Editing an antibody against N(4)-acetylcytidine amidohydrolase

The target is N(4)-acetylcytidine amidohydrolase from Klebsiella pneumoniae: MQANDITFFQRFQEDILAGRKTITIRDAAESHFKPGDVLRVGRYEDDGYFCTIAVTATSTVTLDTLTEEHARQENMTLEQLRQVIMEIYPAEDRFYVIEFKRL

The starting antibody Fv, numbered sequentially along its heavy (H:) and light (L:) chains, is: VH: QVQLVQSGAEVKKPGASVKVSCKASGYTFTDHNMNWVRQAPRQGLEWMGMILPLSGITRYAQKFKDRVTMTRDTSTSTVYMELSSLRSEDTAVYYCARTFIRYYDRYIDYWGQGTLVTVSS VL: DIVMTQTPLSLSVTPGQPASISCRSSESVKRLLGINFLYWYLHKPGQPPQLLIYLASKRFSGVPDRFSGSGSGTDFTLKISRVEAEDVGVYYCMQDVKAPSTFGGGTKVEIK

Modelled complex:
Amino acid sequence: MQANDITFFQRFQEDILAGRKTITIRDAAESHFKPGDVLRVGRYEDDGYFCTIAVTATSTVTLDTLTEEHARQENMTLEQLRQVIMEIYPAEDRFYVIEFKRL
Amino acid sequence: QVQLVQSGAEVKKPGASVKVSCKASGYTFTDHNMNWVRQAPRQGLEWMGMILPLSGITRYAQKFKDRVTMTRDTSTSTVYMELSSLRSEDTAVYYCARTFIRYYDRYIDYWGQGTLVTVSS
Amino acid sequence: DIVMTQTPLSLSVTPGQPASISCRSSESVKRLLGINFLYWYLHKPGQPPQLLIYLASKRFSGVPDRFSGSGSGTDFTLKISRVEAEDVGVYYCMQDVKAPSTFGGGTKVEIK
Repeated sequence: MQANDITFFQRFQEDILAGRKTITIRDAAESHFKPGDVLRVGRYEDDGYFCTIAVTATSTVTLDTLTEEHARQENMTLEQLRQVIMEIYPAEDRFYVIEFKRL
Repeated sequence: QVQLVQSGAEVKKPGASVKVSCKASGYTFTDHNMNWVRQAPRQGLEWMGMILPLSGITRYAQKFKDRVTMTRDTSTSTVYMELSSLRSEDTAVYYCARTFIRYYDRYIDYWGQGTLVTVSS
Repeated sequence: DIVMTQTPLSLSVTPGQPASISCRSSESVKRLLGINFLYWYLHKPGQPPQLLIYLASKRFSGVPDRFSGSGSGTDFTLKISRVEAEDVGVYYCMQDVKAPSTFGGGTKVEIK
């Protein structure tokens, strides 16, 4: 069984499949992806594969430099986006935007 | 294969400082965070602070903020904890401990072997 | 700081019998996405602490399935379905929802 390259909460699966969520924001441990990489995507909860994505762009942000466009690409409000990032990465100050499309 | 190897035991007098090292191997040093946790005799575990190895940013518990300095050397994959103005109640085993982070999986998984620091007059 | 309170302070358990340890936090450790940032460690004499349970209920790699964690918000339990000799030591809960990370006072488990 081929391992997944990246996971998302199951609640985001539908948004990813529908193209409503087209970025993810991660810390340094998941900052190695490059444009052109093809990633197997699994659910965080059970590691179940549900799609394949292609990385289209990468960039860096801080909580202060997040934009309404990032929030739209994440399919949430900017306030929600900041809160989710702080919940996941409470110690971190620099984040990596991974933009992707579903294959 | 993740390994955290700490410097050896220290004996110090009150008012001195101690610097403990923790060398990491078996993973990408800058991907995960490093904590320092101590245990005094007959006491529980006490978190002192952490360092983000990529940026060098530190977070300290308020109790230690005025006396602790955490640093790292990315070329040797080593973190350091320096505690100054030592008192007898600082006698403890000091651990470095890695916070693993991958998406929502965040946990302290690997610990160094511990460094006994004894503060006595 | 979030205060973590463990009960009991010690347990003396006949081998093969269950054990249960309670941990309460002074604030909720549950966050927006429903995740509880609550952890259980075992500290055996002469060894560094070892992770047993993360995010309230997930067993760390290599931890036997006789260990289970449950609870949400402020009230958590570690259960050992059948205590074995290798399970002796001091058990700590910990929160990592906000700095400083804080540990409970510990529960010493012994075989009688």

All structures and outcomes here are computed predictions, unverified by measurement.

Is it bad news for binding to change L to F at positions L:32 and L:33, and A to Q at L:99? No, predicted binding rises, and this candidate becomes the parent. In CDR-L1, L:F32 keeps a backbone hydrogen bond to E87 (target residues carry no prefix) and adds contact with V84. L:F33 gives up E87 but reaches F9 and F12, while L:Q99 only grazes A91. The rings plausibly suit this hydrophobic patch, though no edit is tested alone.

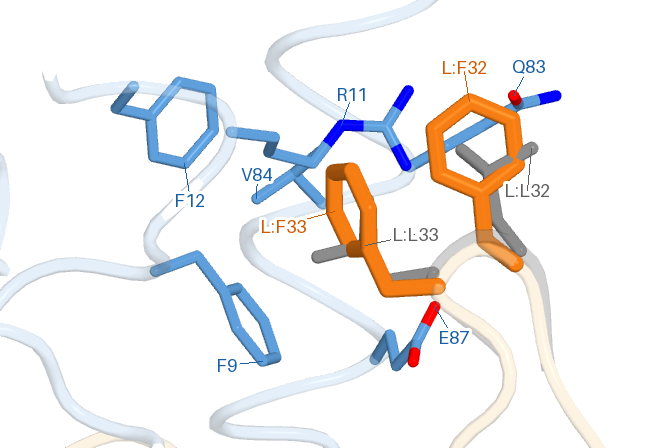
L to F at L:32 and L:33, with old side chains gray, new ones orange, and target residues including F9, F12, V84 and E87 blue. Only one of the repeated predictions is pictured each time, with dashes for its possible hydrogen bonds; some don't hold up in repeat predictions, and the text doesn't count them.

Is binding preserved, improved or reduced by L to F at position H:52 and D to V at L:96? Greatly reduced, the model predicts. In the parent, H:L52 of CDR-H2 rests against A91 and E92, and L:D96 has no lasting target contact. The ring may crowd that target loop, but there is no reliable pose to check.

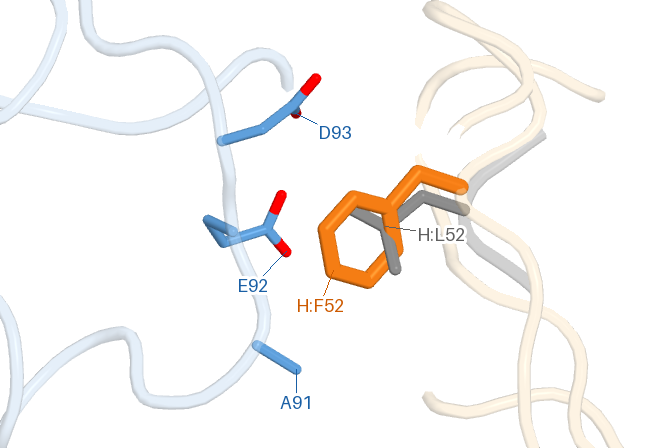
L to F at H:52, beside A91, E92 and D93.

What should we expect from L to F at position H:52 with I to Y at H:101? Binding is likely much poorer than the parent's. H:I101 of CDR-H3 normally lies against Y89. Both edits add bulk at existing contacts, so crowding is conceivable, although the model cannot place this antibody with confidence.

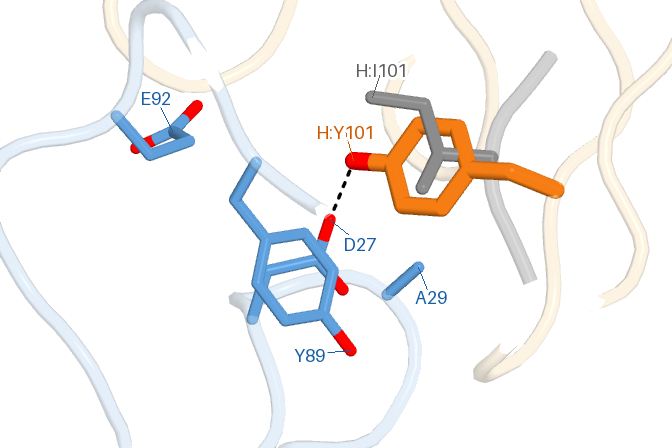
I to Y at H:101, near D27, Y89 and E92.

What do L to D at position H:54 and R to F at L:31 do to binding? It is predicted to become far weaker. H:D54 gains a hydrogen bond to Y96, L:F31 still touches E87, and H:R102 gains a salt bridge to E30, while L:F32 leaves V84. Removing a positive charge beside acidic E87 may hurt, but the contacts do not clearly explain so large a drop.

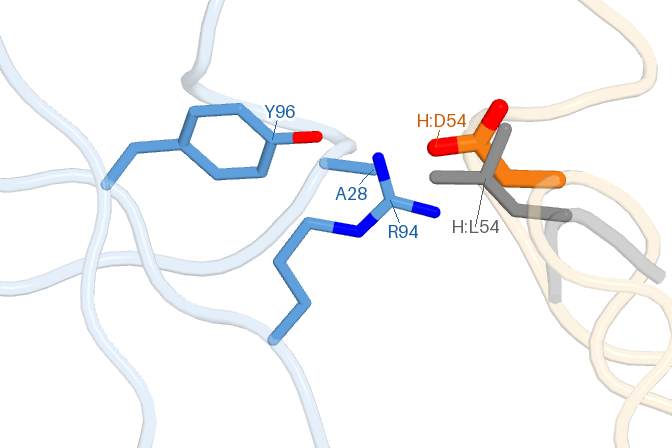
L to D at H:54, with A28, R94 and Y96.

Does binding suffer with I to H at position H:101 and F to H at L:33? Yes, modelled binding falls. H:H101 trades Y89 for hydrogen bonds to D27 and E92, and L:H33 hydrogen-bonds to R11 but loses V84. The new polar bonds apparently fail to repay the lost hydrophobic packing.

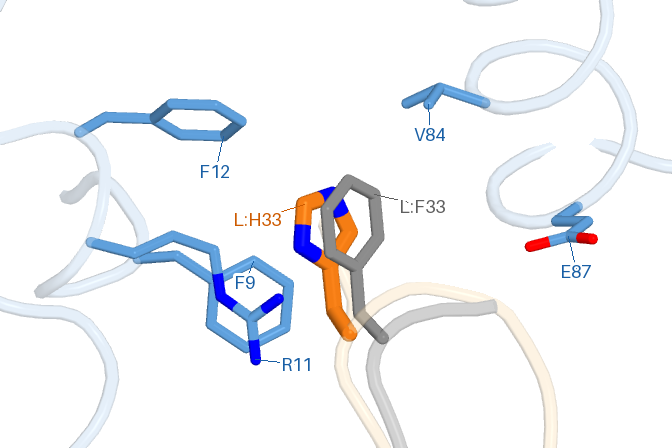
F to H at L:33, among F9, R11, F12 and V84.

Does binding hold, rise or fall after L to W at position L:55 and K to M at L:58? It falls sharply in the prediction. In CDR-L2, the tryptophan settles against F9 and Y44, and the methionine cannot keep lysine's hydrogen bond to Y44. Meanwhile H:Y103 loses both its packing and its hydrogen bond with F9, suggesting that the large ring disturbs CDR-H3.

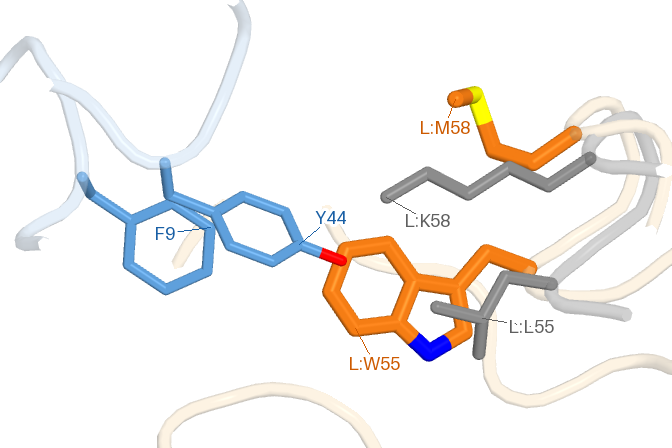
L to W at L:55 and K to M at L:58, beside F9 and Y44.

How should D to E at position H:105 with F to G at L:32 compare with the parent? Expect much weaker binding. No trustworthy pose emerges, but in the parent H:D105 hydrogen-bonds to Y44 and L:F32 covers V84. A longer acid could misalign that bond, while glycine removes the ring and may loosen the loop.

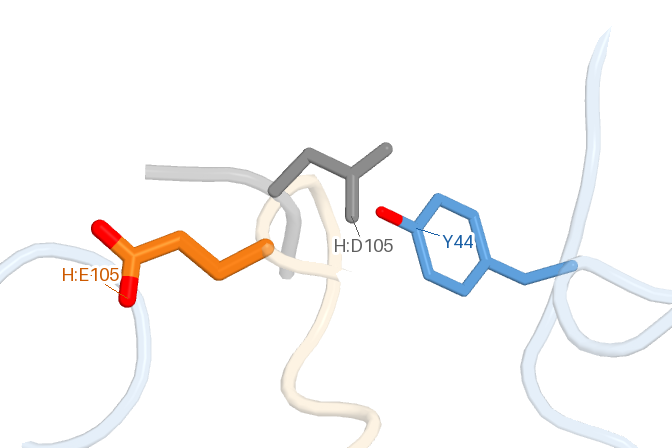
D to E at H:105, next to Y44.

What follows from Y to R at position H:104 together with F to G at L:32? Computed binding becomes far weaker, and the pose is uncertain. The parent's H:Y104, in CDR-H3, sits against F9, Y44 and I88. A charge probably suits that greasy site poorly, though the glycine could also be responsible.

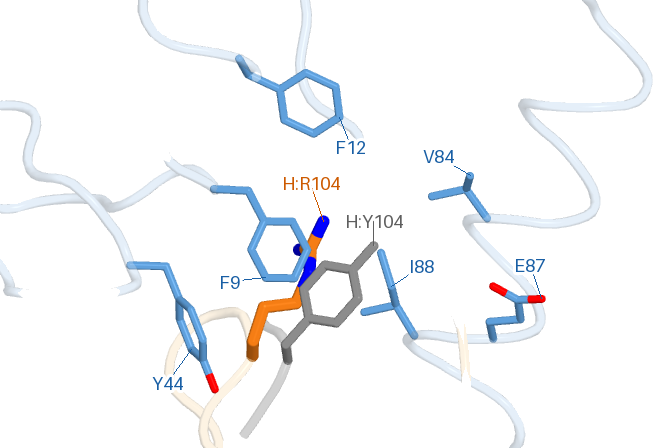
Y to R at H:104, with F9, Y44 and I88.

Is there any harm in T to K at position H:30 and Y to L at H:104? No, predicted binding improves, and both edits pass into the parent. In CDR-H1, H:K30 turns a glancing contact with A28 into a hydrogen bond to its backbone. H:L104 keeps F9, Y44 and I88, so a ring seems unnecessary there. Either edit may supply the gain, which comes although H:R106 loses its bond to the E87 backbone.

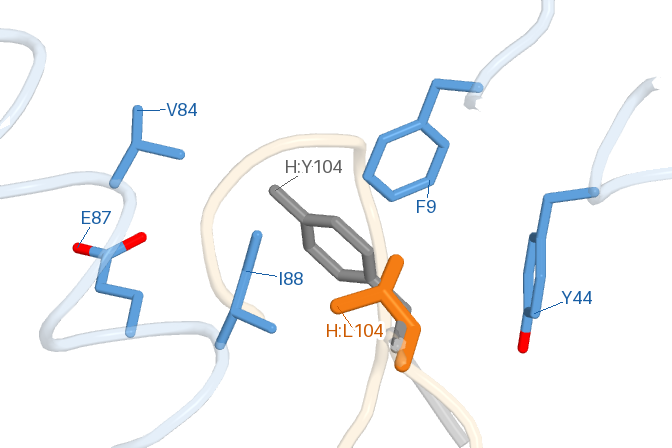
Y to L at H:104, with F9, Y44 and I88.

Is binding maintained, strengthened or weakened by L to Y at position H:52 and L to N at H:54? Greatly weakened, by the model's account. H:Y52 retains A91 and E92, and H:N54 meets A28. However, H:N33 loses its hydrogen bond to E92 and H:M50 leaves A91, so the larger residue may be displacing its neighbours.

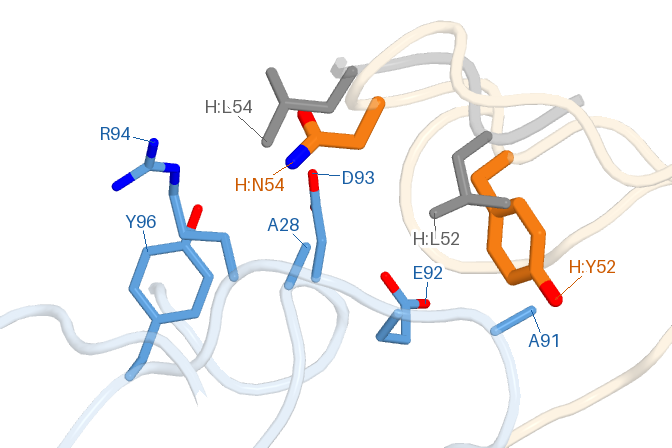
L to Y at H:52 and L to N at H:54, near A28, A91 and E92.

What is the outlook for I to Y at position H:101 with F to N at L:37? Binding is likely to be severely impaired, and the complex cannot be modelled confidently. Tyrosine may again be too large beside Y89. L:F37 only brushes E87 in the parent, but it could help support the antibody's own loops.

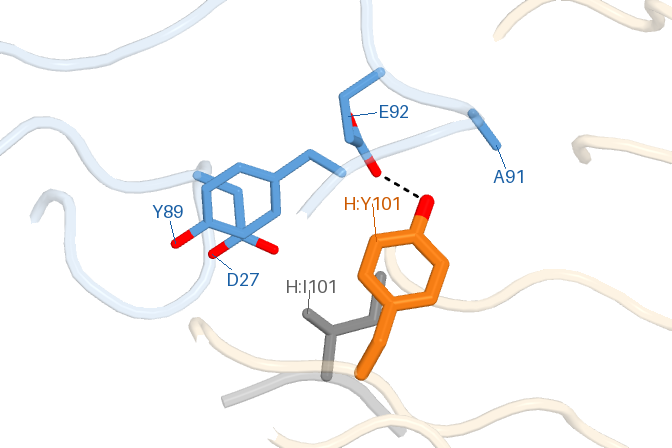
I to Y at H:101, near D27, Y89, A91 and E92.

What consequence do L to R at position H:52 and L to V at H:104 have? Predicted binding weakens. H:R52 forms a salt bridge with E92 but leaves A91, and hydrogen bonds from H:N33 to E92 and H:Y103 to F9 disappear. H:V104 keeps leucine's partners. Arginine may compete with H:N33, or valine may fill its site less fully.

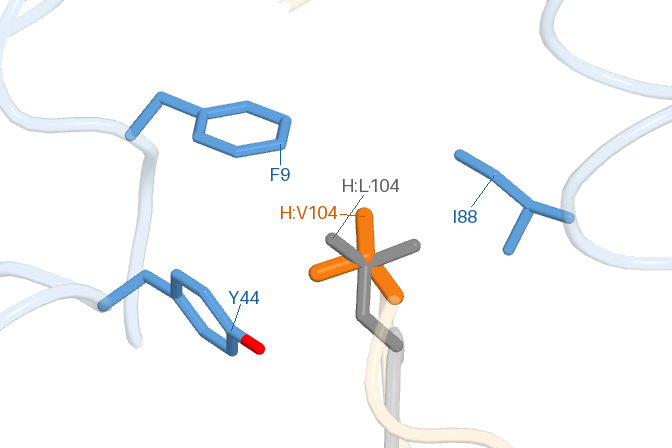
L to V at H:104, with F9, Y44 and I88.

Do L to R at position H:104 and F to G at L:33 spell trouble? Yes, expected binding drops steeply. Without a dependable pose we can only infer why: the parent's residues both contact F9, and these edits put a charge beside it while removing the ring that also covers R11 and F12.

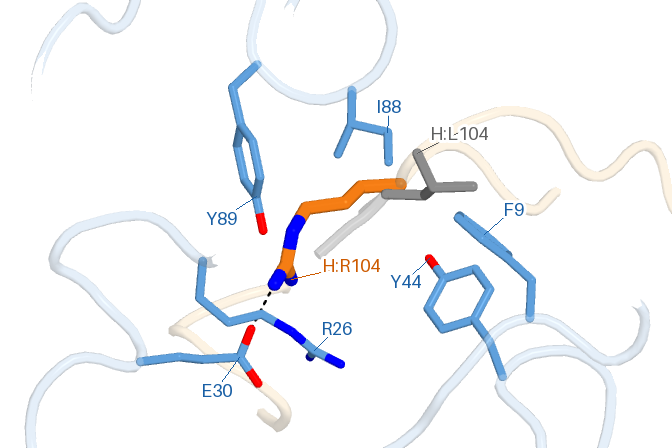
L to R at H:104, with F9, R26, Y44 and I88.

Is binding the same, better or worse after Y to V at position H:103 and F to N at L:32? Far worse, the model suggests, with no settled pose. In the parent, H:Y103 spans T7, F8, F9, R26 and Y44. Valine probably lacks that reach and cannot replace the hydroxyl, while asparagine is a poor match for V84.

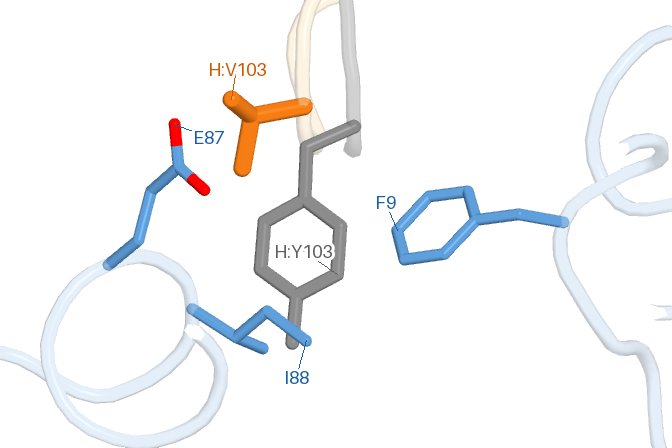
Y to V at H:103, with the old binder overlaid on the new pose near F9, E87 and I88.

Where should L to I at position H:104 and K to I at L:58 leave binding? Likely improved over the parent, and both edits stay. H:I104 keeps F9, Y44 and I88, and H:I101 gains contact with D27. L:I58 merely skims Y44, so lysine's hydrogen bond appears dispensable. Isoleucine's branching may fit better at H:104, but the contacts do not reveal which edit helps.

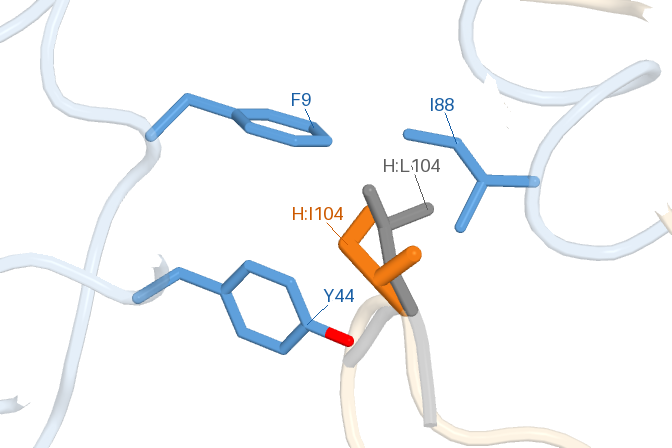
L to I at H:104, with F9, Y44 and I88.

This candidate is the best overall, with a confidently modelled interface and far better predicted binding than the start: VH: QVQLVQSGAEVKKPGASVKVSCKASGYTFKDHNMNWVRQAPRQGLEWMGMILPLSGITRYAQKFKDRVTMTRDTSTSTVYMELSSLRSEDTAVYYCARTFIRYIDRYIDYWGQGTLVTVSS VL: DIVMTQTPLSLSVTPGQPASISCRSSESVKRFFGINFLYWYLHKPGQPPQLLIYLASIRFSGVPDRFSGSGSGTDFTLKISRVEAEDVGVYYCMQDVKQPSTFGGGTKVEIK

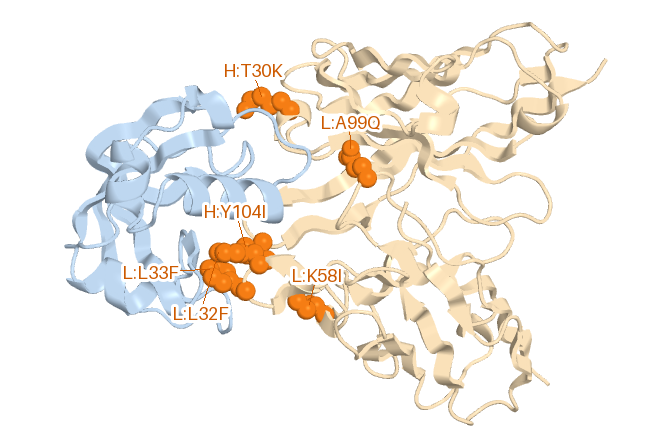
The final complex, with the target pale blue, the binder pale orange and side chains that differ from the start as orange spheres.

So what does this target want from a binder? The predictions favor hydrophobic cover around F9, F12, Y44, V84 and I88, supplied by tyrosine at H:103, isoleucine or leucine at H:104, and phenylalanines at L:32 and L:33. Around that patch they favor keeping hydrogen bonds from H:D105 to Y44, H:N33 to E92 and the L:32 backbone to E87, and from H:Y103, H:R106 and H:R59 to the backbones of F9, I88 and A91 respectively. Along the target's Y89 to E92 loop, they favor modest aliphatic side chains, leucine at H:52 and isoleucine at H:101.

They disfavor candidates with rings at H:52 or H:101, arginine at H:52 or H:104, tryptophan at L:55, or glycine or polar residues at L:32 and L:33. Because these edits always come in combination, each preference is an inference. Several candidates gain a hydrogen bond or salt bridge yet lose predicted binding, so judge a new contact by what it displaces as well as what it adds.